User: The target is bacterial 6-carboxy-5,6,7,8-tetrahydropterin synthase.

Target sequence: MYNTNNMNGPFLTKVFYFNAAHQYGHHEWSDEKNWEVFGPDSKIHGHNYTLEVMVSGSINPETGFIVDLLQLKDIVQKNVIDILDHTQFDVEVDWFQDKQPSSENLVIFIWEQIIKDFDSNSLHRIRLHETATIFTDYYGPG

Starting minibinder: SEAVRRQVARELRQLAPLVAFDLKMIDSPANPPPIDPDEDAGLTPEQQRERRLARVEAAHGKRLRRILAKLQ

In silico complex, binder last:
Amino acid sequence: MYNTNNMNGPFLTKVFYFNAAHQYGHHEWSDEKNWEVFGPDSKIHGHNYTLEVMVSGSINPETGFIVDLLQLKDIVQKNVIDILDHTQFDVEVDWFQDKQPSSENLVIFIWEQIIKDFDSNSLHRIRLHETATIFTDYYGPG
Amino acid sequence: SEAVRRQVARELRQLAPLVAFDLKMIDSPANPPPIDPDEDAGLTPEQQRERRLARVEAAHGKRLRRILAKLQ
Repeated sequence: MYNTNNMNGPFLTKVFYFNAAHQYGHHEWSDEKNWEVFGPDSKIHGHNYTLEVMVSGSINPETGFIVDLLQLKDIVQKNVIDILDHTQFDVEVDWFQDKQPSSENLVIFIWEQIIKDFDSNSLHRIRLHETATIFTDYYGPG
Repeated sequence: SEAVRRQVARELRQLAPLVAFDLKMIDSPANPPPIDPDEDAGLTPEQQRERRLARVEAAHGKRLRRILAKLQ
């Protein structure tokens, strides 16, 4: 029916927002060592994050849609936003107990949370903006 | 339950700094809250700020109730 090659699309992106705090460090290190390695990141700080969820799929010829947007919205809300929003996620989310709370790790966590209920073949990329000028992309594990 | 009481006390001590930080992020010049056209349409900047403050209060009220529920 339609091209199933996701390299060229079409793609649809839904944007979500959340606020979260984090703090880099190792609890077994002294405050001085954590400061030496992480600098200001060793203190509590956070971001108003913008999360882009990009999906692909075959166009349904009856509707013209590649995705059920309400389903995607509900999954991301439940599995990502409700978990992260207004949290200090390095403390409050068990997944981060053995990982630093970087945007690089956060996008992996978000991906894993989405595919619990969303078709992993339809999830193409997530993009997480931690500031207006810094974003992190993740295309999944491969 | 001594371990549980200790954890609750720690979470309660963390609550105020987290609320303070969350409130500061409403006015962050380097990373301002994004304007959501679906939620913020027709609101003045003062109304948008008021809505964000209400959400902070609601989220941390919910957090406080979860923390205290651990003492049951």

All structures and effects on binding here are computed predictions, not measurements.

The first candidate changes binder Gln14 to Arg in helix 1. The starting design has no reliable placement on the target, so Gln14 has no contacts to report. Is this edit predicted to be neutral for binding?

Advisor: No, it's predicted to be beneficial. The binder now takes a defined position, with Arg14 against target Val91, perhaps helped by the longer side chain. This candidate becomes the reference, on which edits are built until another outperforms it.

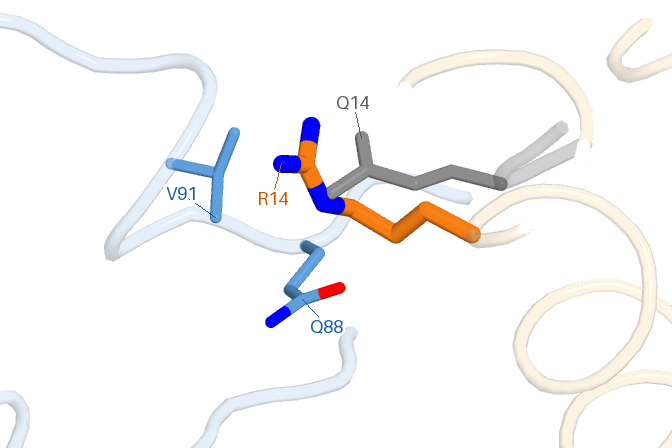
Binder Gln14 to Arg, with the old side chain gray, the new one orange, and target Gln88 and Val91 blue. In every panel, a dashed line is a polar contact in that particular model; some don't hold up in repeat predictions, and the text doesn't count them.

User: In helix 1, Leu18 rests on target Ile44 and Gln88, and Phe21 on target Ala20, Ala21, His45 and Gly46. True or false: Leu18 to Tyr with Phe21 to Gly is predicted to bind less tightly than the reference.

Advisor: True, far less tightly, and no dependable binding position remains. Glycine removes a packed ring and can loosen a helix, while tyrosine may crowd the leucine's site. Either could be responsible.

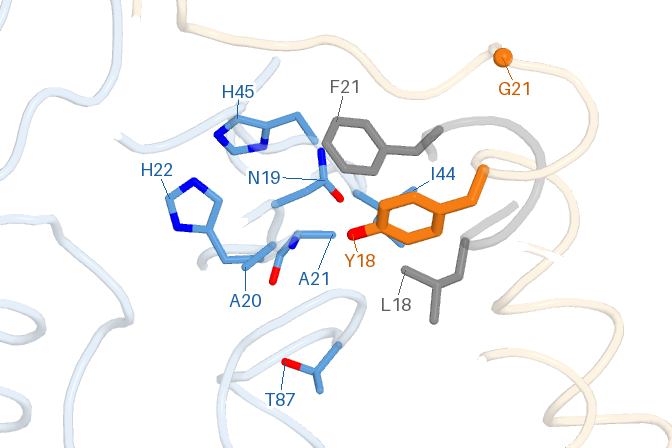
Leu18 to Tyr and Phe21 to Gly, overlaid on the reference pose, with target Asn19, Ala20, Ala21, His22, Ile44, His45 and Thr87.

User: Take Met25 to Tyr in helix 1, Pro34 to Ala in the loop and Ala59 to Phe in helix 2. Met25 touches target His47 and Asn48, with a backbone hydrogen bond to the latter; Pro34 meets target Tyr17, and Ala59 target His86. True or false: these edits are expected to favor binding.

Advisor: False; they are expected to disfavor it strongly. The binder's placement becomes uncertain. Two added rings may be too bulky, or the loop may need proline's stiffness.

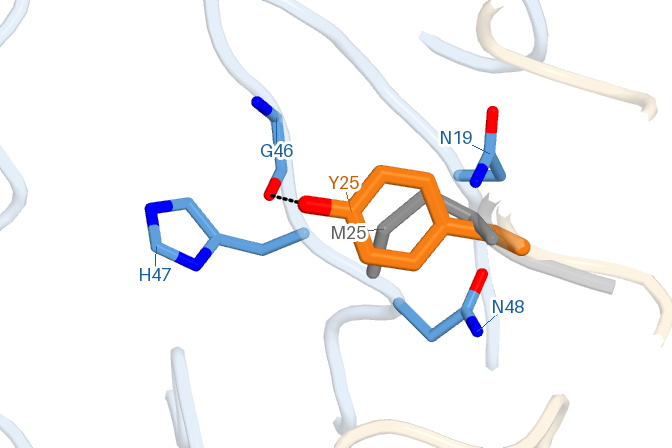
Met25 to Tyr, with target Asn19, Gly46, His47 and Asn48.

User: Judge Pro33 to Thr and Pro34 to Phe in the loop, with Arg55 to Ser in helix 2. Pro34 lies on target Tyr17, while Pro33 and Arg55 graze target Asn48 and His86, respectively. Does predicted binding drop?

Advisor: Yes, it drops, with no trustworthy new contacts. Replacing consecutive prolines may make the loop too flexible, though the serine's effect can't be separated out.

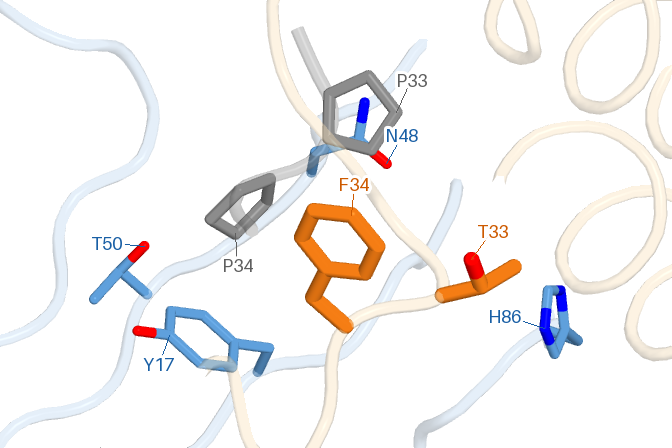
Pro34 to Phe and Pro33 to Thr, overlaid on the reference pose, with target Tyr17, Asn48, Thr50 and His86.

User: Evaluate Met25 to Asn alone, replacing the side chain that lies against target His47 and Asn48.

Advisor: It probably underperforms the reference, and the model no longer settles on a placement. With these neighboring residues, a shorter, polar side chain seemingly can't make up for methionine's packing.

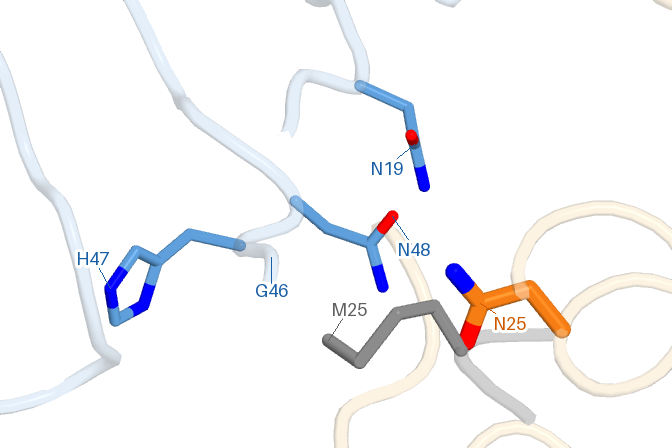
Met25 to Asn, with target Asn19, Gly46, His47 and Asn48.

User: Consider Arg14 to Tyr, Met25 to Ala, Asp38 to Tyr and Ala59 to Gln. Arg14 touches target Val91, Met25 target His47 and Asn48, and Ala59 target His86; the loop's Asp38 forms a salt bridge with target Lys14. Is this set neutral for predicted binding?

Advisor: No, it's predicted to be very detrimental, leaving no clear binding arrangement. Tyrosine can't preserve the charge pair and alanine offers little packing, but any of the four edits could contribute.

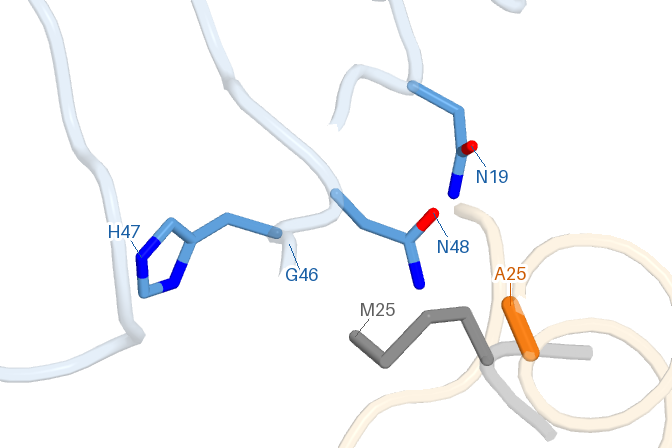
Met25 to Ala, with target Asn19, Gly46, His47 and Asn48.

User: Asp22 in helix 1 touches and hydrogen-bonds to target His86. True or false: Asp22 to Phe is modelled to bind less tightly than the reference.

Advisor: False; it's modelled to bind more tightly and becomes the reference. Phe22 spreads across target Asn19, Ala20, Ala21, His86 and Thr87, suggesting that covering this partly nonpolar patch outweighs the lost hydrogen bond.

Elsewhere, Arg14 gains a hydrogen bond to target Gln88, Pro34 reaches target Asn48, and Arg63 meets target Glu92. Phe21 leaves target Ala20, while Met25 loses its packing against target Asn48 and binder Asn31 loses a hydrogen bond to that residue's backbone.

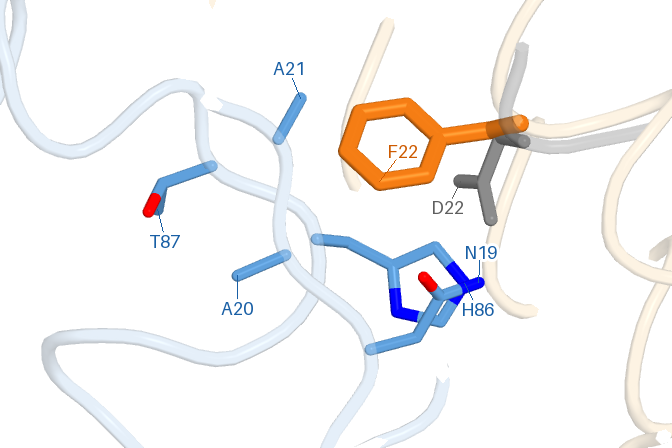
Asp22 to Phe, with target Asn19, Ala20, Ala21, His86 and Thr87.

User: True or false: Phe22 to Leu, replacing the ring on that same patch, would favor binding in the model.

Advisor: False; it would strongly disfavor modelled binding, and the binder has no convincing placement. Being hydrophobic apparently isn't enough here; the broad, flat ring may fit where a branched chain doesn't.

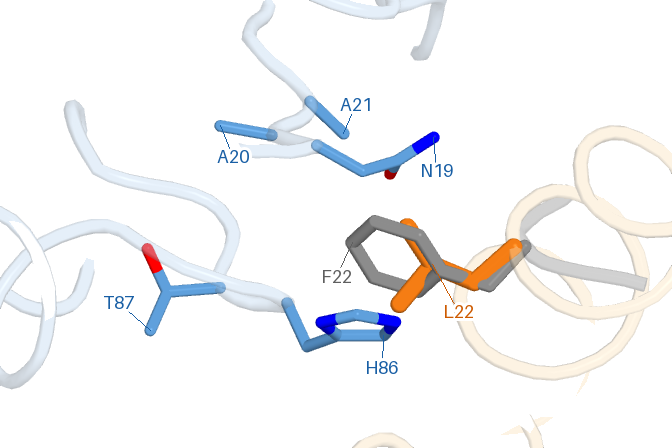
Phe22 to Leu, with target Asn19, Ala20, Ala21, His86 and Thr87.

User: Judge Met25 to His, where methionine now rests against target His47. Does predicted binding drop?

Advisor: Yes, it drops. His25 only brushes target Asn19, Gly46 and Asn48. Its rigid ring probably can't reproduce methionine's contact, and it forms no hydrogen bond in exchange.

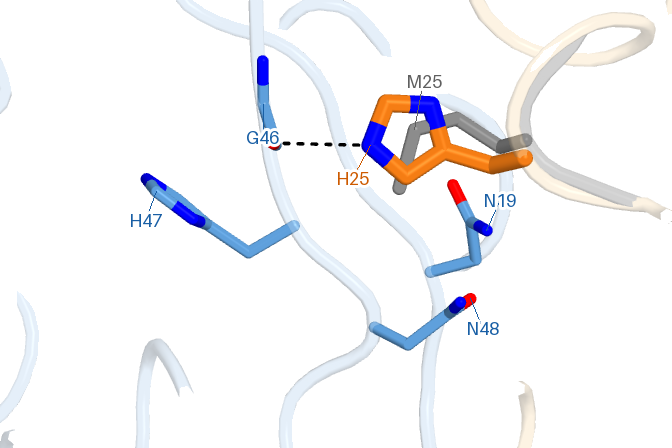
Met25 to His, with target Asn19, Gly46, His47 and Asn48.

User: Evaluate Leu18 to Arg, Asn31 to Gln, Asp38 to Ser and Arg55 to Phe. Leu18 touches target Gln88, and the loop's Asn31 makes backbone-mediated hydrogen bonds with target Asn48 and Glu130. Asp38 pairs with target Lys14, and Arg55 lies against target His86.

Advisor: It probably underperforms the reference by a wide margin. No reliable interface emerges. Losing the salt bridge or putting a charge at the leucine's site could hurt, but neither is isolated.

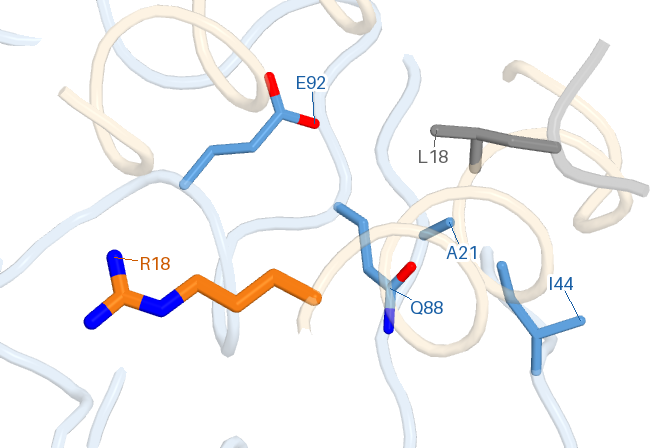
Leu18 to Arg, overlaid on the reference pose, with target Ala21, Ile44, Gln88 and Glu92.

User: Loop residues Pro34 and Asp36 both touch target Tyr17; Pro34 also meets target Asn48, and Arg55 target His86. Are Pro34 to Ala, Asp36 to Phe and Arg55 to His together predicted to be neutral?

Advisor: No, they're predicted to be highly detrimental, and the binding position is unresolved. Every candidate replacing Pro34 so far has lost ground, hinting that loop shape matters, though other edits always come along.

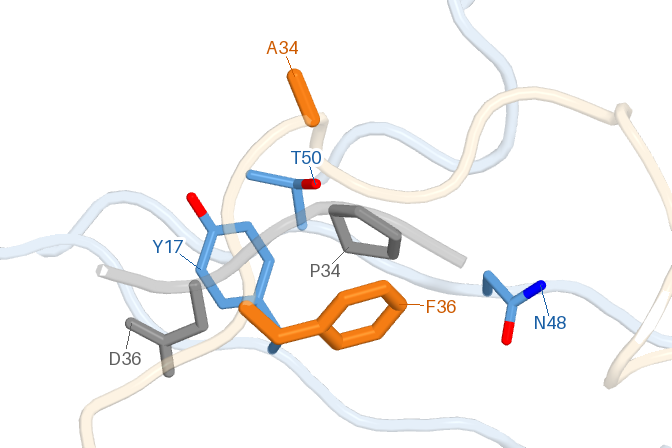
Pro34 to Ala and Asp36 to Phe, overlaid on the reference pose, with target Tyr17, Asn48 and Thr50.

User: Take Arg14 to Gln, Phe22 to Asn, Ala30 to Asp and Val56 to Leu. Arg14 hydrogen-bonds to target Gln88, and Phe22 covers the patch around target Ala20 and His86. Ala30 in the loop has no lasting contact, and Val56 in helix 2 grazes target His86. True or false: predicted binding is weaker than the reference's.

Advisor: True, it's predicted to be much weaker, with no credible placement. Losing the Phe22 ring is a plausible cause, given the leucine result, but the other edits may contribute.

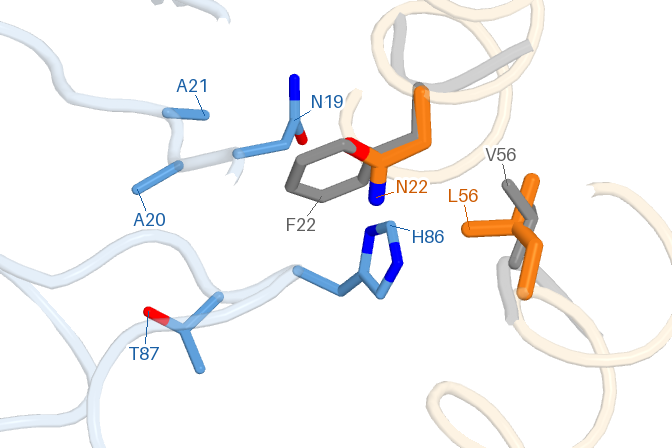
Phe22 to Asn and Val56 to Leu, with target Asn19, Ala20, Ala21, His86 and Thr87.

User: True or false: Phe22 to Gly, at that same patch, is expected to favor binding.

Advisor: False; it's expected to disfavor it. Gly22 only skims target His86, probably leaving the patch uncovered. Target Asn48 loses binder Pro34 but regains packing from binder Met25 and a hydrogen bond from binder Asn31. Glycine costs less than leucine, so size alone doesn't explain this position.

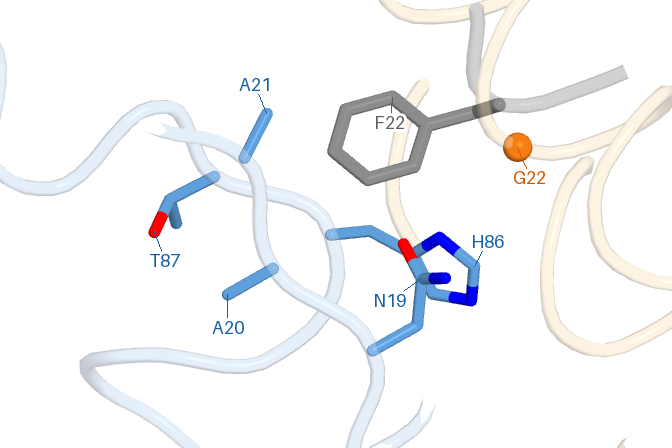
Phe22 to Gly, with target Asn19, Ala20, Ala21, His86 and Thr87.

User: Judge Val4 to Arg, Ile35 to Phe and Arg55 to Lys. Val4 in helix 1 has no persistent contact, Ile35 in the loop brushes target Tyr17, and Arg55 rests on target His86. Does predicted binding drop?

Advisor: No, it climbs, making this the reference. Lys55 stays against target His86 and adds a salt bridge to target Asp85. Arg4 makes no lasting contact, and Phe35 only brushes target Tyr17. Asp38 gains a salt bridge to target Lys73, while Arg14 loses its bond to target Gln88 and Pro34 leaves target Asn48. The new charge pairs may explain the gain, but no single edit can take credit.

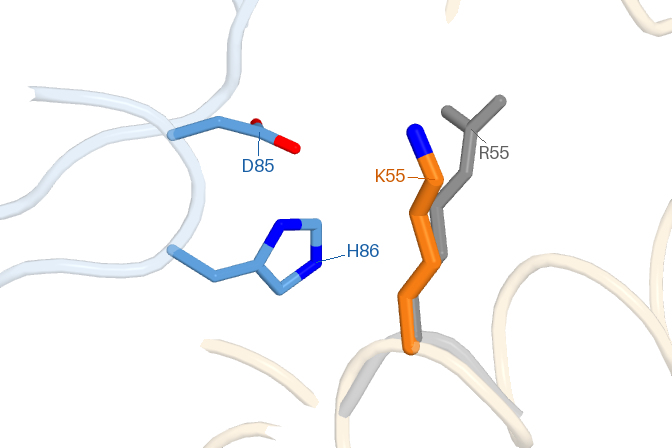
Arg55 to Lys, with target Asp85 and His86.

User: Evaluate Arg14 to Gln, Phe21 to Tyr, Met25 to Asn and Ala30 to Asp. Arg14 and Ala30 currently lack stable contacts. Phe21 lies against target Ala21, His45 and Gly46, and Met25 against target His47.

Advisor: It probably outperforms the reference, and so replaces it. Tyr21 sits against target Asn19, Ala21 and Gly46, hydrogen-bonding to target Asn19 and the backbone of target His47. Asn25 hydrogen-bonds to target Asn19 and Asn48, Gln14 meets target Ile44, and Asp30 stays free. Binder Pro32 and Pro34 engage target Asn48, and Ala59 meets target His86, although Phe22 leaves target Ala21.

Met25 to Asn is unfavorable alone in an earlier reference, so context seems to matter. Tyr21 and Asn25 may work as a polar pair around target Asn19, though that isn't tested separately.

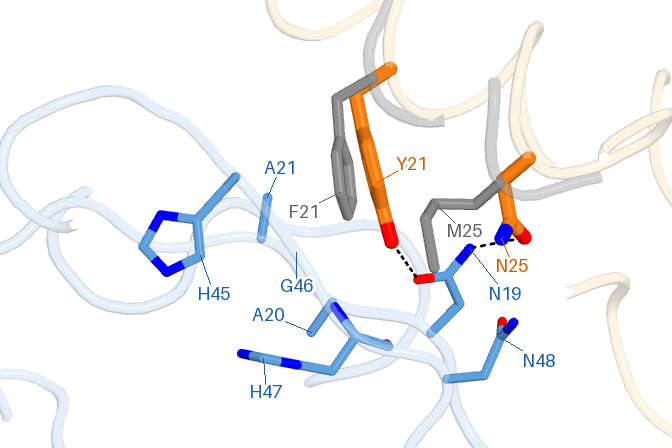
Phe21 to Tyr and Met25 to Asn, with target Asn19, Ala20, Ala21 and His45 through Asn48.

User: Neither Ser28 in the loop nor Glu57 in helix 2 keeps contact with the target. Is Ser28 to Asp with Glu57 to Arg neutral for predicted binding?

Advisor: No, it's predicted to be beneficial, and both edits are kept. Neither new residue engages the target consistently, so the contacts don't explain the gain.

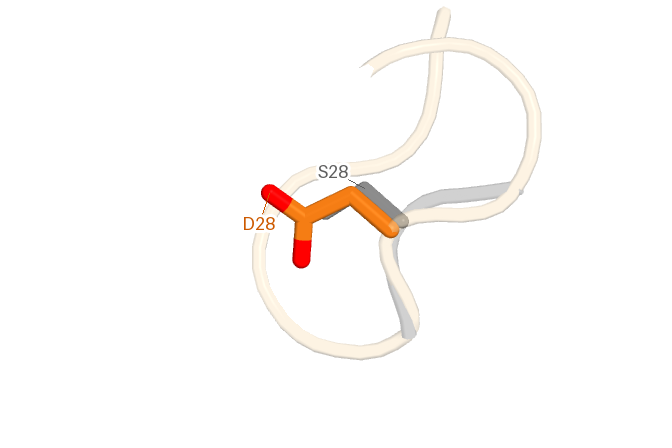
Ser28 to Asp, with no target residue near enough to draw.

User: Which design comes out best overall?

Advisor: That last candidate, which has a confidently modelled interface and is predicted to bind far better than the start.

Its sequence: SEARRRQVARELRQLAPLVAYFLKNIDDPDNPPPFDPDEDAGLTPEQQRERRLAKVRAAHGKRLRRILAKLQ

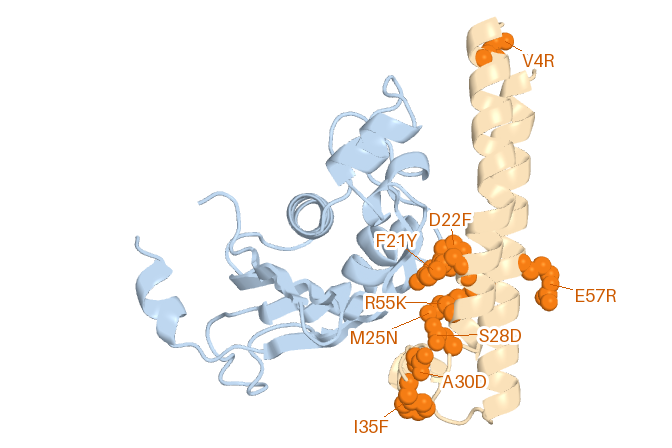
The final complex, with the target pale blue, the binder pale orange, and side chains that differ from the start as orange spheres.

User: What does this target want from a binder?

Advisor: The predictions favor an aromatic center on helix 1 with hydrogen bonds beside it. Phe22 has the clearest support from single edits, covering target Asn19, Ala20, His86 and Thr87. Next to it, Tyr21 offers a ring with a hydroxyl and Asn25 a short amide, together bonding to target Asn19, His47 and Asn48. Binder Pro17 and Leu18 add nonpolar contact with target Ile44 and Gln88. Position 14 suits arginine or glutamine, depending on context.

In the loop, the favored design keeps Pro34 and Asp36 against target Tyr17, the backbone of Asn31 and Pro32 bonded to target Asn48, and acidic Asp38 paired with target Lys14. On helix 2, basic Lys55 and Arg63 pair with target Asp85 and Glu92, while small Ala59 fits against target His86.

The predictions disfavor leucine or glycine at binder position 22, and a polar residue at 25 without hydrogen bonds to repay the lost packing. They also argue against glycine at 21, enlarging Leu18 or Ala59, and replacing Pro34 or Asp38, although those cautions rest only on combined edits.